The target is a STAS domain-containing protein from Bacteria, and the sequence below may be one domain of it. STAS domains are best known from bacterial anti-sigma factor antagonists and from sulfate transporters. The binder is a 64-residue minibinder that meets the target through two helices.

Target sequence: MKALSYGEITDGGLSVFQSVARLDDDNRLVLTFEGAIRIDNPYRYLSSYLDELARVLPQHPITSTVMDFVKMRFCNSNGFYVIMDIVDAVYNLVPGRVTVRRILDDDWQHETLPILLNLNEEHVAARTTFEDVKET

Starting design: SRSRSSRRRRFRALFELLEYRLEAAEAEVASSSADDDSSEEAEEELEELREQFEQLAEFIRSFA

Predicted structure:
């Protein structure tokens, strides 16, 4: 497993949100989202992460993607904008199937993720499968 | 062009979803007792939703 890029928002010296892009041994991109985006301008912390993703993703022979939202607890409106940019980078730059992991009983995730992912577009929907996970 | 139009549609859909949830939260606060601990949590959630709603509304207007 190789780390490709890392994005982090800190508040008072504590990490409150992370997104990590990793490449596994089977050329699968694993993109994780963890924590909460509650600040007004998440781009202040995440713009370099977005720039690095755009540069790095085309440089690897990625054949499929997992986007993991299981540990994402909250996202404000400004966070939606950043999440859309990250998601769009994957669909635009990386080929293959996309598996989206989400919490089975989280109505907010189930309502927002199809919108954030742009599932109304056939070329997105055709590549996308949801994996619903129970929280233990 | 098409990318910008897609983002505008997604923001509009998120706005409608947030508006729906805001209306539900307002109804919950209106039906609860003033001294109930769950009423205080509902009021905090309502205020967060109002802030998100106003941020998203301003953002959508900038794309008009």
């Amino acid at each position: 497993m190789k780390a490709l890029s890392y994005g982090e928002i800190t508040d008072g010296g504590l990490s409150v949100f992370q997104s990590v892009a990793r490449l596994d041994d089977d050329n699968r991109l694993v993109l994780t989202f963890e924590g909460a985006i509650r600040i007004d301008n998440p781009y202040r912390y995440l713009s370099s992460y977005l720039d690095e993703l755009a540069r790095v993703l085309p440089q690897h022979p990625i054949t499929s993607t997992v986007m993991d939202f299981v540990k994402m607890r909250f996202c404000n409106s400004n966070g939606f904008y950043v999440i859309m940019d990250i998601v769009d980078a994957v669909y635009n730059l990386v080929p293959g199937r996309v598996t989206v992991r989400r919490i089975l009983d989280d109505d907010w995730q189930h309502e927002t993720l199809p919108i954030l992912l742009n599932l109304n577009e056939e070329h997105v929907a055709a590549r996308t499968t949801f994996e619903d996970v129970k929280e233990t | 062009s098409r990318s910008r139009s897609s983002r505008r549609r997604r923001f509009r859909a998120l706005f409608e979803l947030l508006e729906y949830r805001l209306e539900a939260a307002e109804a919950e606060v209106a039906s609860s007792s003033a001294d109930d601990d769950s009423s205080e949590e509902a009021e905090e959630e309502l205020e967060e939703l109002r802030e998100q709603f106003e941020q998203l509304a301003e953002f959508i207007r900038s794309f008009a």

The site on the target combines greasy and charged surface. Its helices supply Phe80, Tyr81, Met84, Trp108 and Ile115, along with the acidic residues Asp85, Asp88 and Glu111. Its loops add Arg38, Phe74, Cys75, Asn76, Asn118 and Glu121. Ser77 and Asn78 sit at the start of a helix and offer polar groups.

In the starting design, binder helix 1 brings a row of arginines to the acidic residues: Arg7 pairs with target Asp85, Arg9 with Glu121, Arg10 with Asp88 and Arg21 with Glu111. Between them, binder Phe11, Leu14, Leu17 and Leu18 cover nonpolar surface. On helix 2, binder Glu48 pairs with target Arg38, while Gln52, Leu56, Phe59 and Phe63 lie along the stretch from Phe74 to Tyr81.

All structures here are computed, and so is every verdict on binding, which reflects how a structure prediction model rates the modelled interface; nothing is measured. Each candidate is compared with the working design, meaning the best one so far.

### Candidate 1: p.Gln52Met and p.Leu56Asn

This candidate carries two mutations on binder helix 2, p.Gln52Met and p.Leu56Asn. Predicted binding is unchanged, so neither is kept. Gln52 starts out against target Phe74 and Asn76, with a side-chain hydrogen bond to the backbone of Cys75 and a bond from its own backbone to Ser77. Met52 gives up both bonds and touches Phe74, Phe80 and Trp108 instead. Asn56 adds hydrogen bonds to Ser77, which Leu56 only touches. Elsewhere, the salt bridge between binder Arg9 and target Glu121 disappears, while binder Glu51 gains one with Arg38. The gains and losses may roughly cancel.

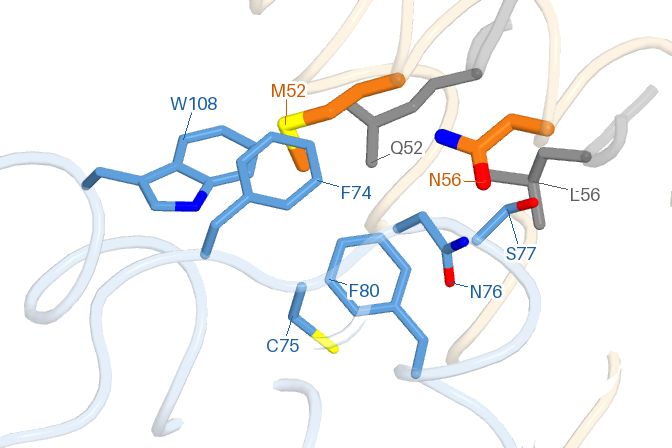
Close-up of p.Gln52Met and p.Leu56Asn, with the old side chains gray, the new ones orange and target residues Phe74, Cys75, Asn76, Ser77, Phe80 and Trp108 blue. In every panel, a dashed line is a polar contact in that particular model; only those that persist from model to model count as bonds in the text.

### Candidate 2: p.Phe63His

This candidate carries p.Phe63His, near the end of binder helix 2. Its predicted affinity is about the same as that of the working design, which stays as it is. Phe63 lies against target Tyr81, and His63 keeps no lasting contact with the target. Histidine is smaller and more polar than phenylalanine, which may be why it lets go of the tyrosine ring. In this background, the model seems to give that single contact little weight.

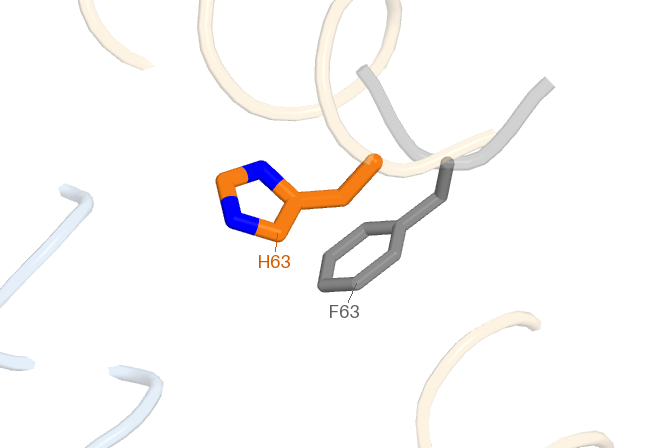
Close-up of p.Phe63His, with the old binder laid onto the new pose; no target residue is close enough to be drawn.

### Candidate 3: p.Leu56Asn and p.Phe59Ile

This candidate carries p.Leu56Asn and p.Phe59Ile, one helical turn apart on binder helix 2. Predicted binding is improved, and both mutations enter the working design. Phe59 touches only target Tyr81, whereas Ile59 reaches Ser77, Asn78 and Tyr81. Asn56 makes only marginal contact with Ser77, less than Leu56 does. Nearby, binder Glu48 now also touches Phe74, and the side chain of Gln55 hydrogen-bonds to the backbone of Asn78. The smaller isoleucine may let the helix sit better here, but the two mutations arrive together and their effects can't be separated.

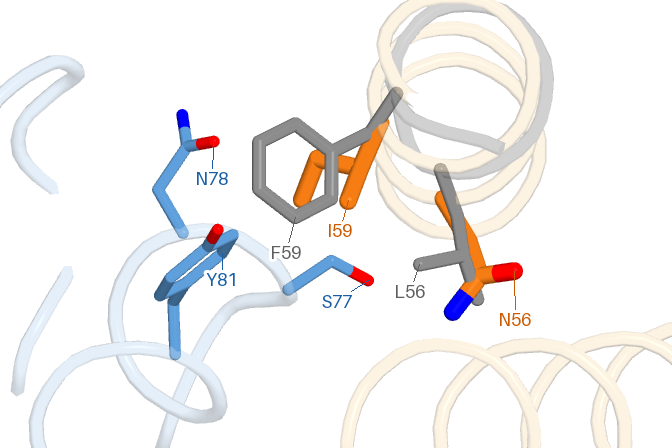
Close-up of p.Phe59Ile and p.Leu56Asn, with target residues Ser77, Asn78 and Tyr81.

### Candidate 4: p.Phe63Tyr

This candidate carries p.Phe63Tyr, which adds a hydroxyl group to the ring on binder helix 2. It is predicted to bind far worse, and the mutation is dropped. Phe63 lies against target Tyr81 in the working design; with Tyr63, the model finds no placement of the binder that it trusts. The contacts don't explain so large a drop, because His63 also loses Tyr81, in the starting design, at no predicted cost.

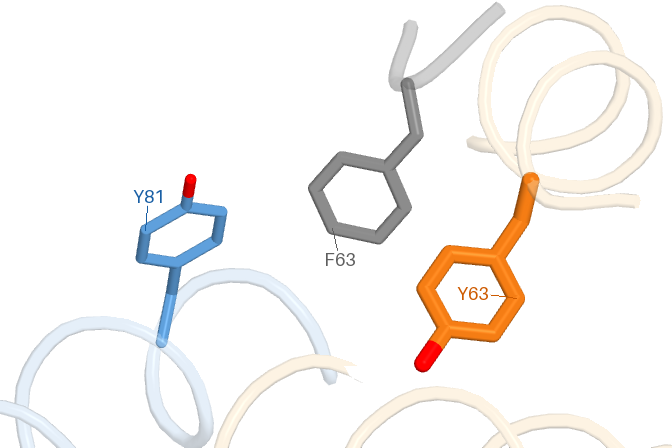
Close-up of p.Phe63Tyr, with the variant laid onto the earlier design's pose and target residue Tyr81.

### Candidate 5: p.Leu14Arg

This candidate carries p.Leu14Arg, in the middle of binder helix 1. Predicted affinity increases, and Arg14 joins the working design. Leu14 covers target Phe80, Thr112 and Ile115. Arg14 leaves the last two, keeps Phe80, and adds both contact and a hydrogen bond with Ser77. Binder Arg7 also gains contact with Met84, although Gln52 loses its side-chain bond to the backbone of Cys75. A likely reason for the gain is that arginine is long and polar enough to serve Ser77 while still covering Phe80.

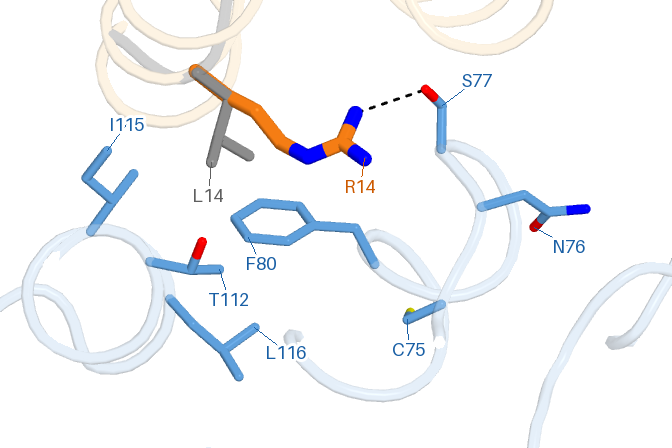
Close-up of p.Leu14Arg, with target residues Cys75, Asn76, Ser77, Phe80, Thr112, Ile115 and Leu116.

### Candidate 6: p.Arg7Met and p.Gln55Tyr

This candidate pairs p.Arg7Met on binder helix 1 with p.Gln55Tyr on helix 2. Predicted binding is greatly reduced, and neither mutation is kept. Arg7 forms a salt bridge with target Asp85 and lies against Tyr81 and Met84. The side chain of Gln55 hydrogen-bonds to the backbone of Ser77 and Asn78. For the double mutant, the model offers no dependable complex. Methionine has no charge to pair with Asp85, which may contribute, but nothing here tells the two mutations apart.

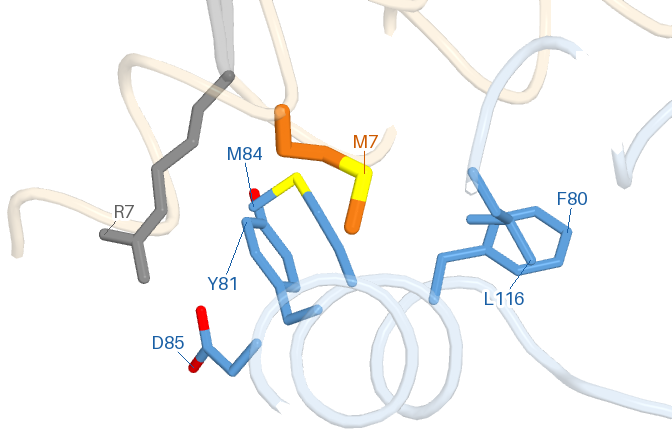
Close-up of p.Arg7Met, with target residues Phe80, Tyr81, Met84, Asp85 and Leu116.

### Candidate 7: p.Arg21Thr

This candidate carries p.Arg21Thr, toward the far end of binder helix 1. It ranks much lower in the predictions, and Arg21 stays. In the working design, Arg21 holds a salt bridge with target Glu111. Threonine is short and uncharged, so it can't replace that pairing, and the model no longer places the binder with any confidence. Losing the charge is the probable cause.

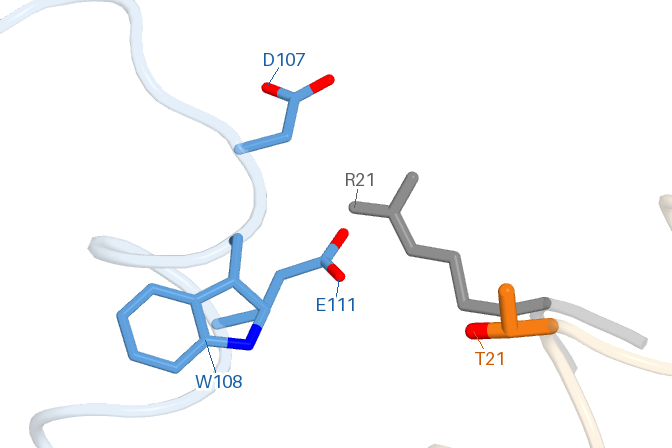
Close-up of p.Arg21Thr, with target residues Asp107, Trp108 and Glu111.

### Candidate 8: p.Arg21Leu

This candidate carries p.Arg21Leu, at the same position on binder helix 1. Predicted affinity is far lower, and the working design again keeps its arginine. Leucine is bulkier and greasier than threonine, but it too lacks a charge for target Glu111. Once more the modelled complex is unreliable. The result fits the idea that this spot needs a positive charge more than it needs nonpolar bulk.

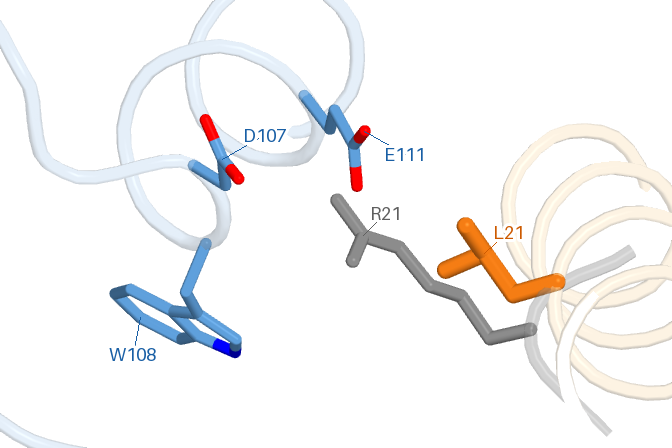
Close-up of p.Arg21Leu, with target residues Asp107, Trp108 and Glu111.

### Candidate 9: p.Gln52Met

This candidate carries p.Gln52Met alone, on binder helix 2. It is predicted to bind better, and Met52 enters the working design. The listed contacts at this position don't change: both residues touch target Phe74 and Asn76, and both hydrogen-bond to Ser77 through their own backbone. The only other difference is that binder Leu17 now touches Thr112. Gln52 has already lost its side-chain bond to Cys75 in this background, so nonpolar methionine may simply suit Phe74 better than an amide left without a partner.

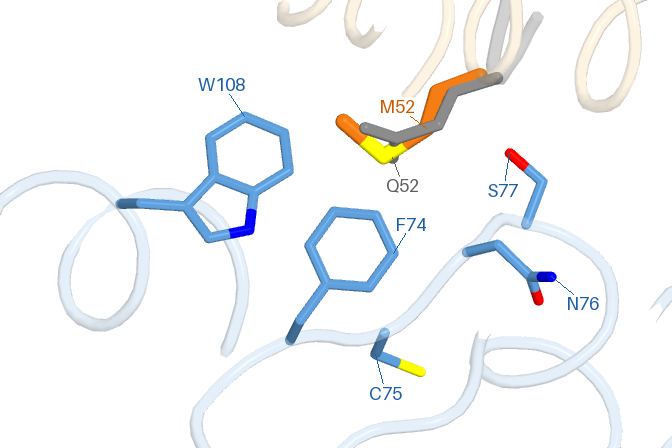
Close-up of p.Gln52Met, with target residues Phe74, Cys75, Asn76, Ser77 and Trp108.

### Candidate 10: p.Arg7Lys and p.Ala13Glu

This candidate carries two mutations on binder helix 1, p.Arg7Lys and p.Ala13Glu. Predicted affinity decreases sharply, and both are left out. Arg7 pairs with target Asp85 and lies on Tyr81 and Met84, while Ala13 is a small residue against Ile115. The model reaches no convincing arrangement for the pair. Lysine keeps the positive charge, whereas glutamate puts a negative one beside a nonpolar isoleucine. That makes Glu13 a plausible culprit, though an unproven one.

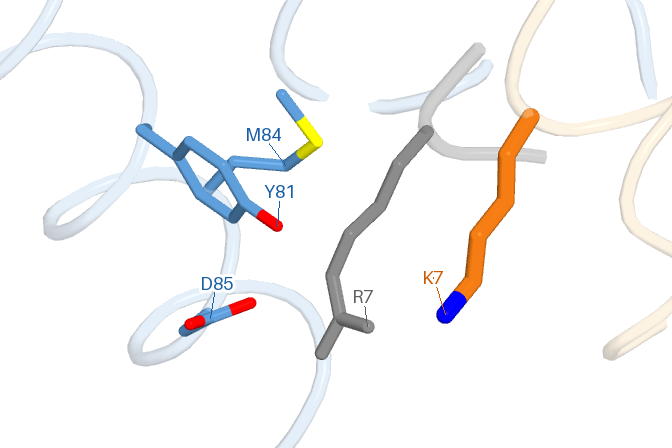
Close-up of p.Arg7Lys, with the variant laid onto the earlier design's pose and target residues Tyr81, Met84 and Asp85.

### Candidate 11: p.Glu48Asp and p.Phe63Met

This candidate carries p.Glu48Asp and p.Phe63Met, at opposite ends of binder helix 2's contact surface. Predicted binding is far weaker, and neither mutation is kept. Asp48 still pairs with target Arg38 and still touches Phe74, just as Glu48 does. Met63 retains only a trace of Phe63's contact with Tyr81, perhaps because it has no aromatic ring. Met52 and Gln55 even pick up contacts, with Trp108 and Asn76. The modelled contacts therefore don't account for the size of the drop.

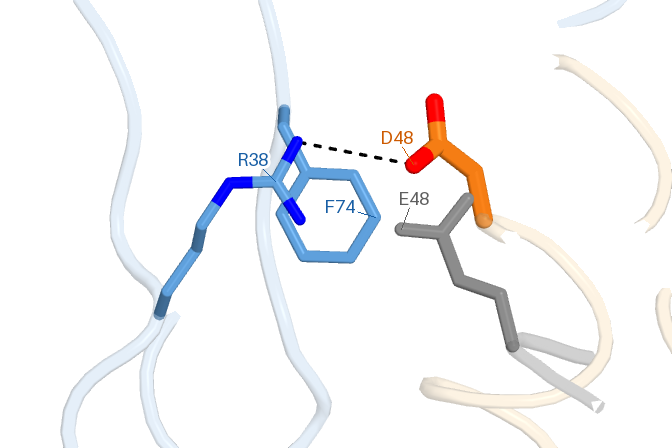
Close-up of p.Glu48Asp, with target residues Arg38 and Phe74.

### Candidate 12: p.Glu48Ile

This candidate carries p.Glu48Ile, on binder helix 2. It is predicted to bind much worse, and Glu48 remains. Glu48 forms a salt bridge with target Arg38 and lies against Phe74. Ile48 keeps the phenylalanine contact but can't pair with the arginine. As this is the only mutation and the only listed change in contacts, the lost charge pairing is the natural explanation.

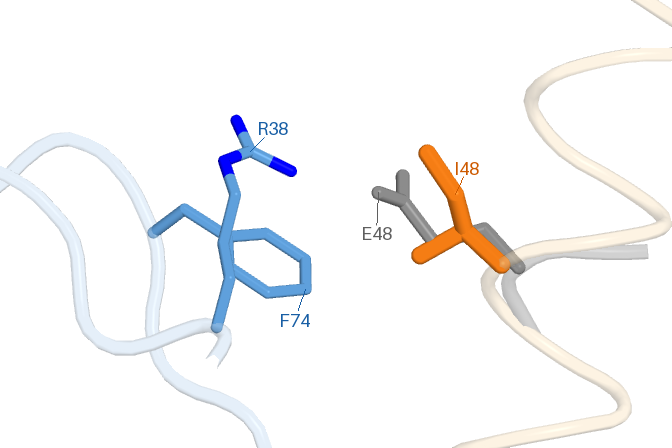
Close-up of p.Glu48Ile, with target residues Arg38 and Phe74.

### Candidate 13: p.Ile59Leu

This candidate carries p.Ile59Leu, on binder helix 2. It ranks far lower in the predictions, and Ile59 stays. Ile59 touches target Ser77, Asn78 and Tyr81; with Leu59, the model can't settle on a credible pose. The two residues are equally greasy and contain the same number of atoms, differing only in where the side chain branches. Shape may therefore matter here, but the contacts give no direct evidence of it.

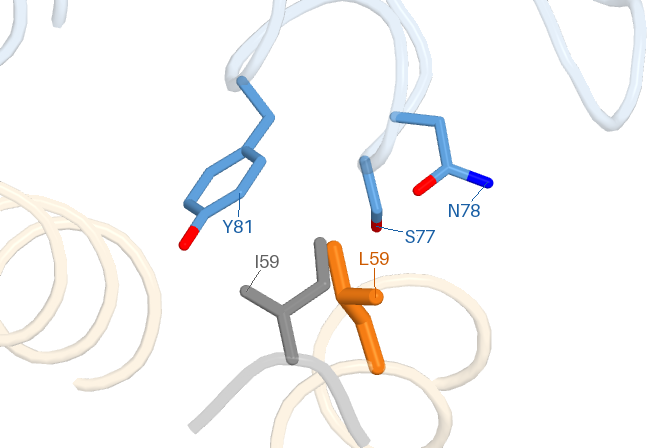
Close-up of p.Ile59Leu, with target residues Ser77, Asn78 and Tyr81.

### Candidate 14: p.Arg7Lys and p.Leu49Phe

This candidate combines p.Arg7Lys on binder helix 1 with p.Leu49Phe on helix 2. Predicted binding is severely reduced, and the working design stands. Arg7 has its salt bridge with target Asp85 and its contacts with Tyr81 and Met84. Leu49 has no stable contact with the target at all. The complex is again modelled without confidence. A larger ring at position 49 might disturb the binder itself, but the contacts can't show this or separate the two mutations.

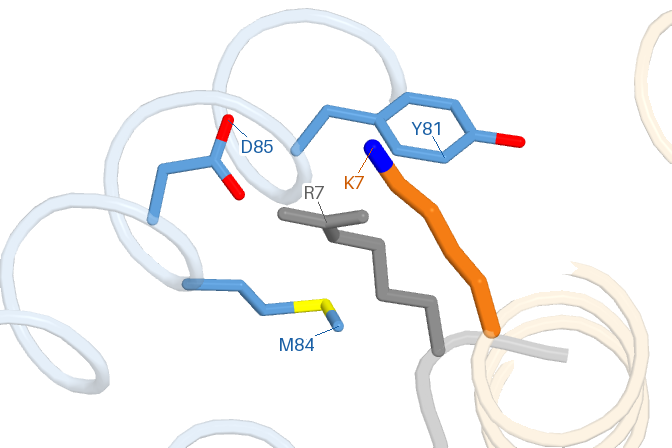
Close-up of p.Arg7Lys, with target residues Tyr81, Met84 and Asp85.

### Candidate 15: p.Phe11Tyr

This candidate carries p.Phe11Tyr, on binder helix 1. Predicted affinity is much lower, and Phe11 is retained. Phe11 sits among target Phe80, Tyr81 and Met84. Tyrosine keeps the ring but adds a hydroxyl group, and the model loses its grip on how the partners fit together. A polar group placed in largely nonpolar surroundings is a reasonable explanation.

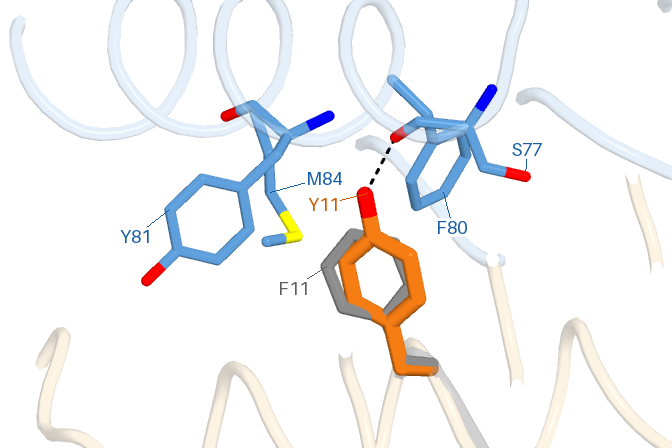
Close-up of p.Phe11Tyr, with target residues Ser77, Phe80, Tyr81 and Met84.

### Candidate 16: p.Arg21His

This candidate carries p.Arg21His, on binder helix 1. It is predicted to bind far worse, and the arginine stays in place. Arg21 now lies against target Trp108 as well as pairing with Glu111. Histidine is shorter and mostly uncharged at neutral pH, so it is a weak stand-in for that pairing. No trustworthy pose emerges, in line with the threonine and leucine mutations at this position.

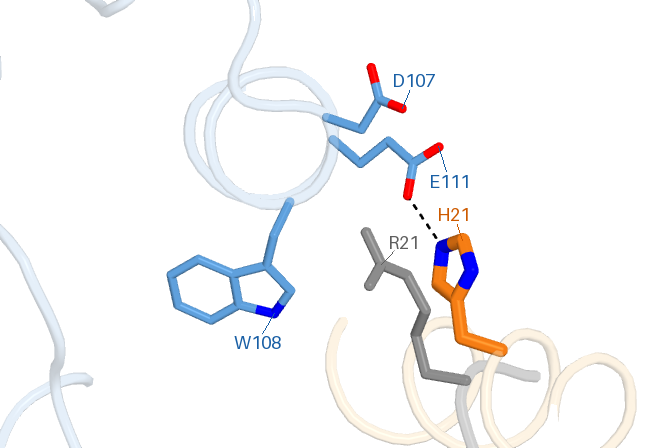
Close-up of p.Arg21His, with target residues Asp107, Trp108 and Glu111.

### Candidate 17: p.Arg7Lys and p.Phe63Met

This candidate joins p.Arg7Lys on binder helix 1 to p.Phe63Met on helix 2. Predicted binding is strongly reduced, and neither mutation is adopted. Lys7 keeps everything listed for Arg7: the salt bridge with target Asp85 and the contacts with Tyr81 and Met84. Met63, by contrast, only grazes Tyr81. The visible loss is thus at position 63, which may matter, but the pair leaves the share of each mutation open.

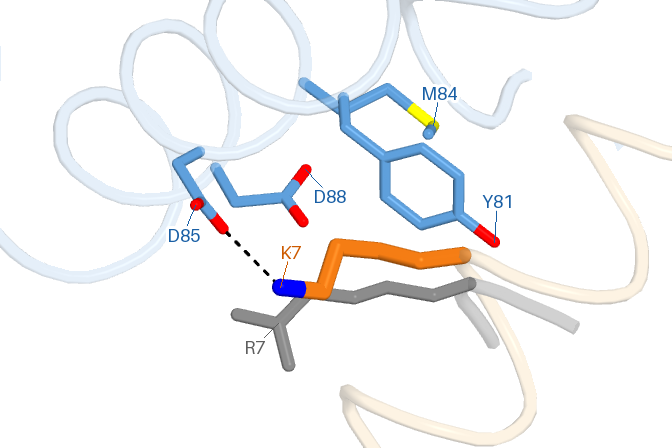
Close-up of p.Arg7Lys, with target residues Tyr81, Met84, Asp85 and Asp88.

### The final design

The best design overall is the working design that carries p.Leu14Arg, p.Gln52Met, p.Leu56Asn and p.Phe59Ile. It is predicted to bind far better than the starting design, and the model is confident in its interface.

Final design: SRSRSSRRRRFRARFELLEYRLEAAEAEVASSSADDDSSEEAEEELEELREMFEQNAEIIRSFA

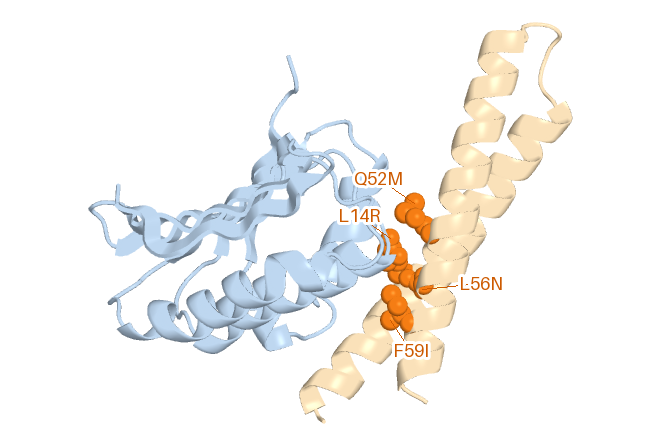
The whole final complex, with the target pale blue, the binder pale orange and the side chains that differ from the start shown as orange spheres.

### What this target wants from a binder

The predictions favor a binder that matches the target's charges at the edges and covers its nonpolar surface in between. The clearest case is binder position 21, facing target Glu111 and Trp108: arginine is favored, and threonine, leucine and histidine all fare far worse. At position 48, facing Arg38, an acidic residue is favored over isoleucine. Aspartate keeps the contacts there but is tried only alongside another mutation.

Position 11 favors phenylalanine against Phe80, Tyr81 and Met84, and adding a hydroxyl group is best avoided. Position 14 favors arginine, which reaches Ser77 and still covers Phe80. Position 52 favors methionine beside Phe74 in the later background, though the same mutation brings no gain when first tried together with Asn56. Position 59 favors isoleucine over leucine. Its advantage over phenylalanine is less certain, because that change arrives with Asn56.

Other positions call for more caution. Phenylalanine is the safe choice at position 63: tyrosine does far worse, histidine makes no difference in the starting design, and methionine appears only in poor pairs. Arginine at position 7 suits Asp85, but lysine and methionine are never tested there alone. The same doubt covers tyrosine at position 55 and glutamate at position 13. Arg9, Arg10, Leu17 and Leu18 also contribute modelled contacts, and since they are never mutated, keeping them is the cautious course.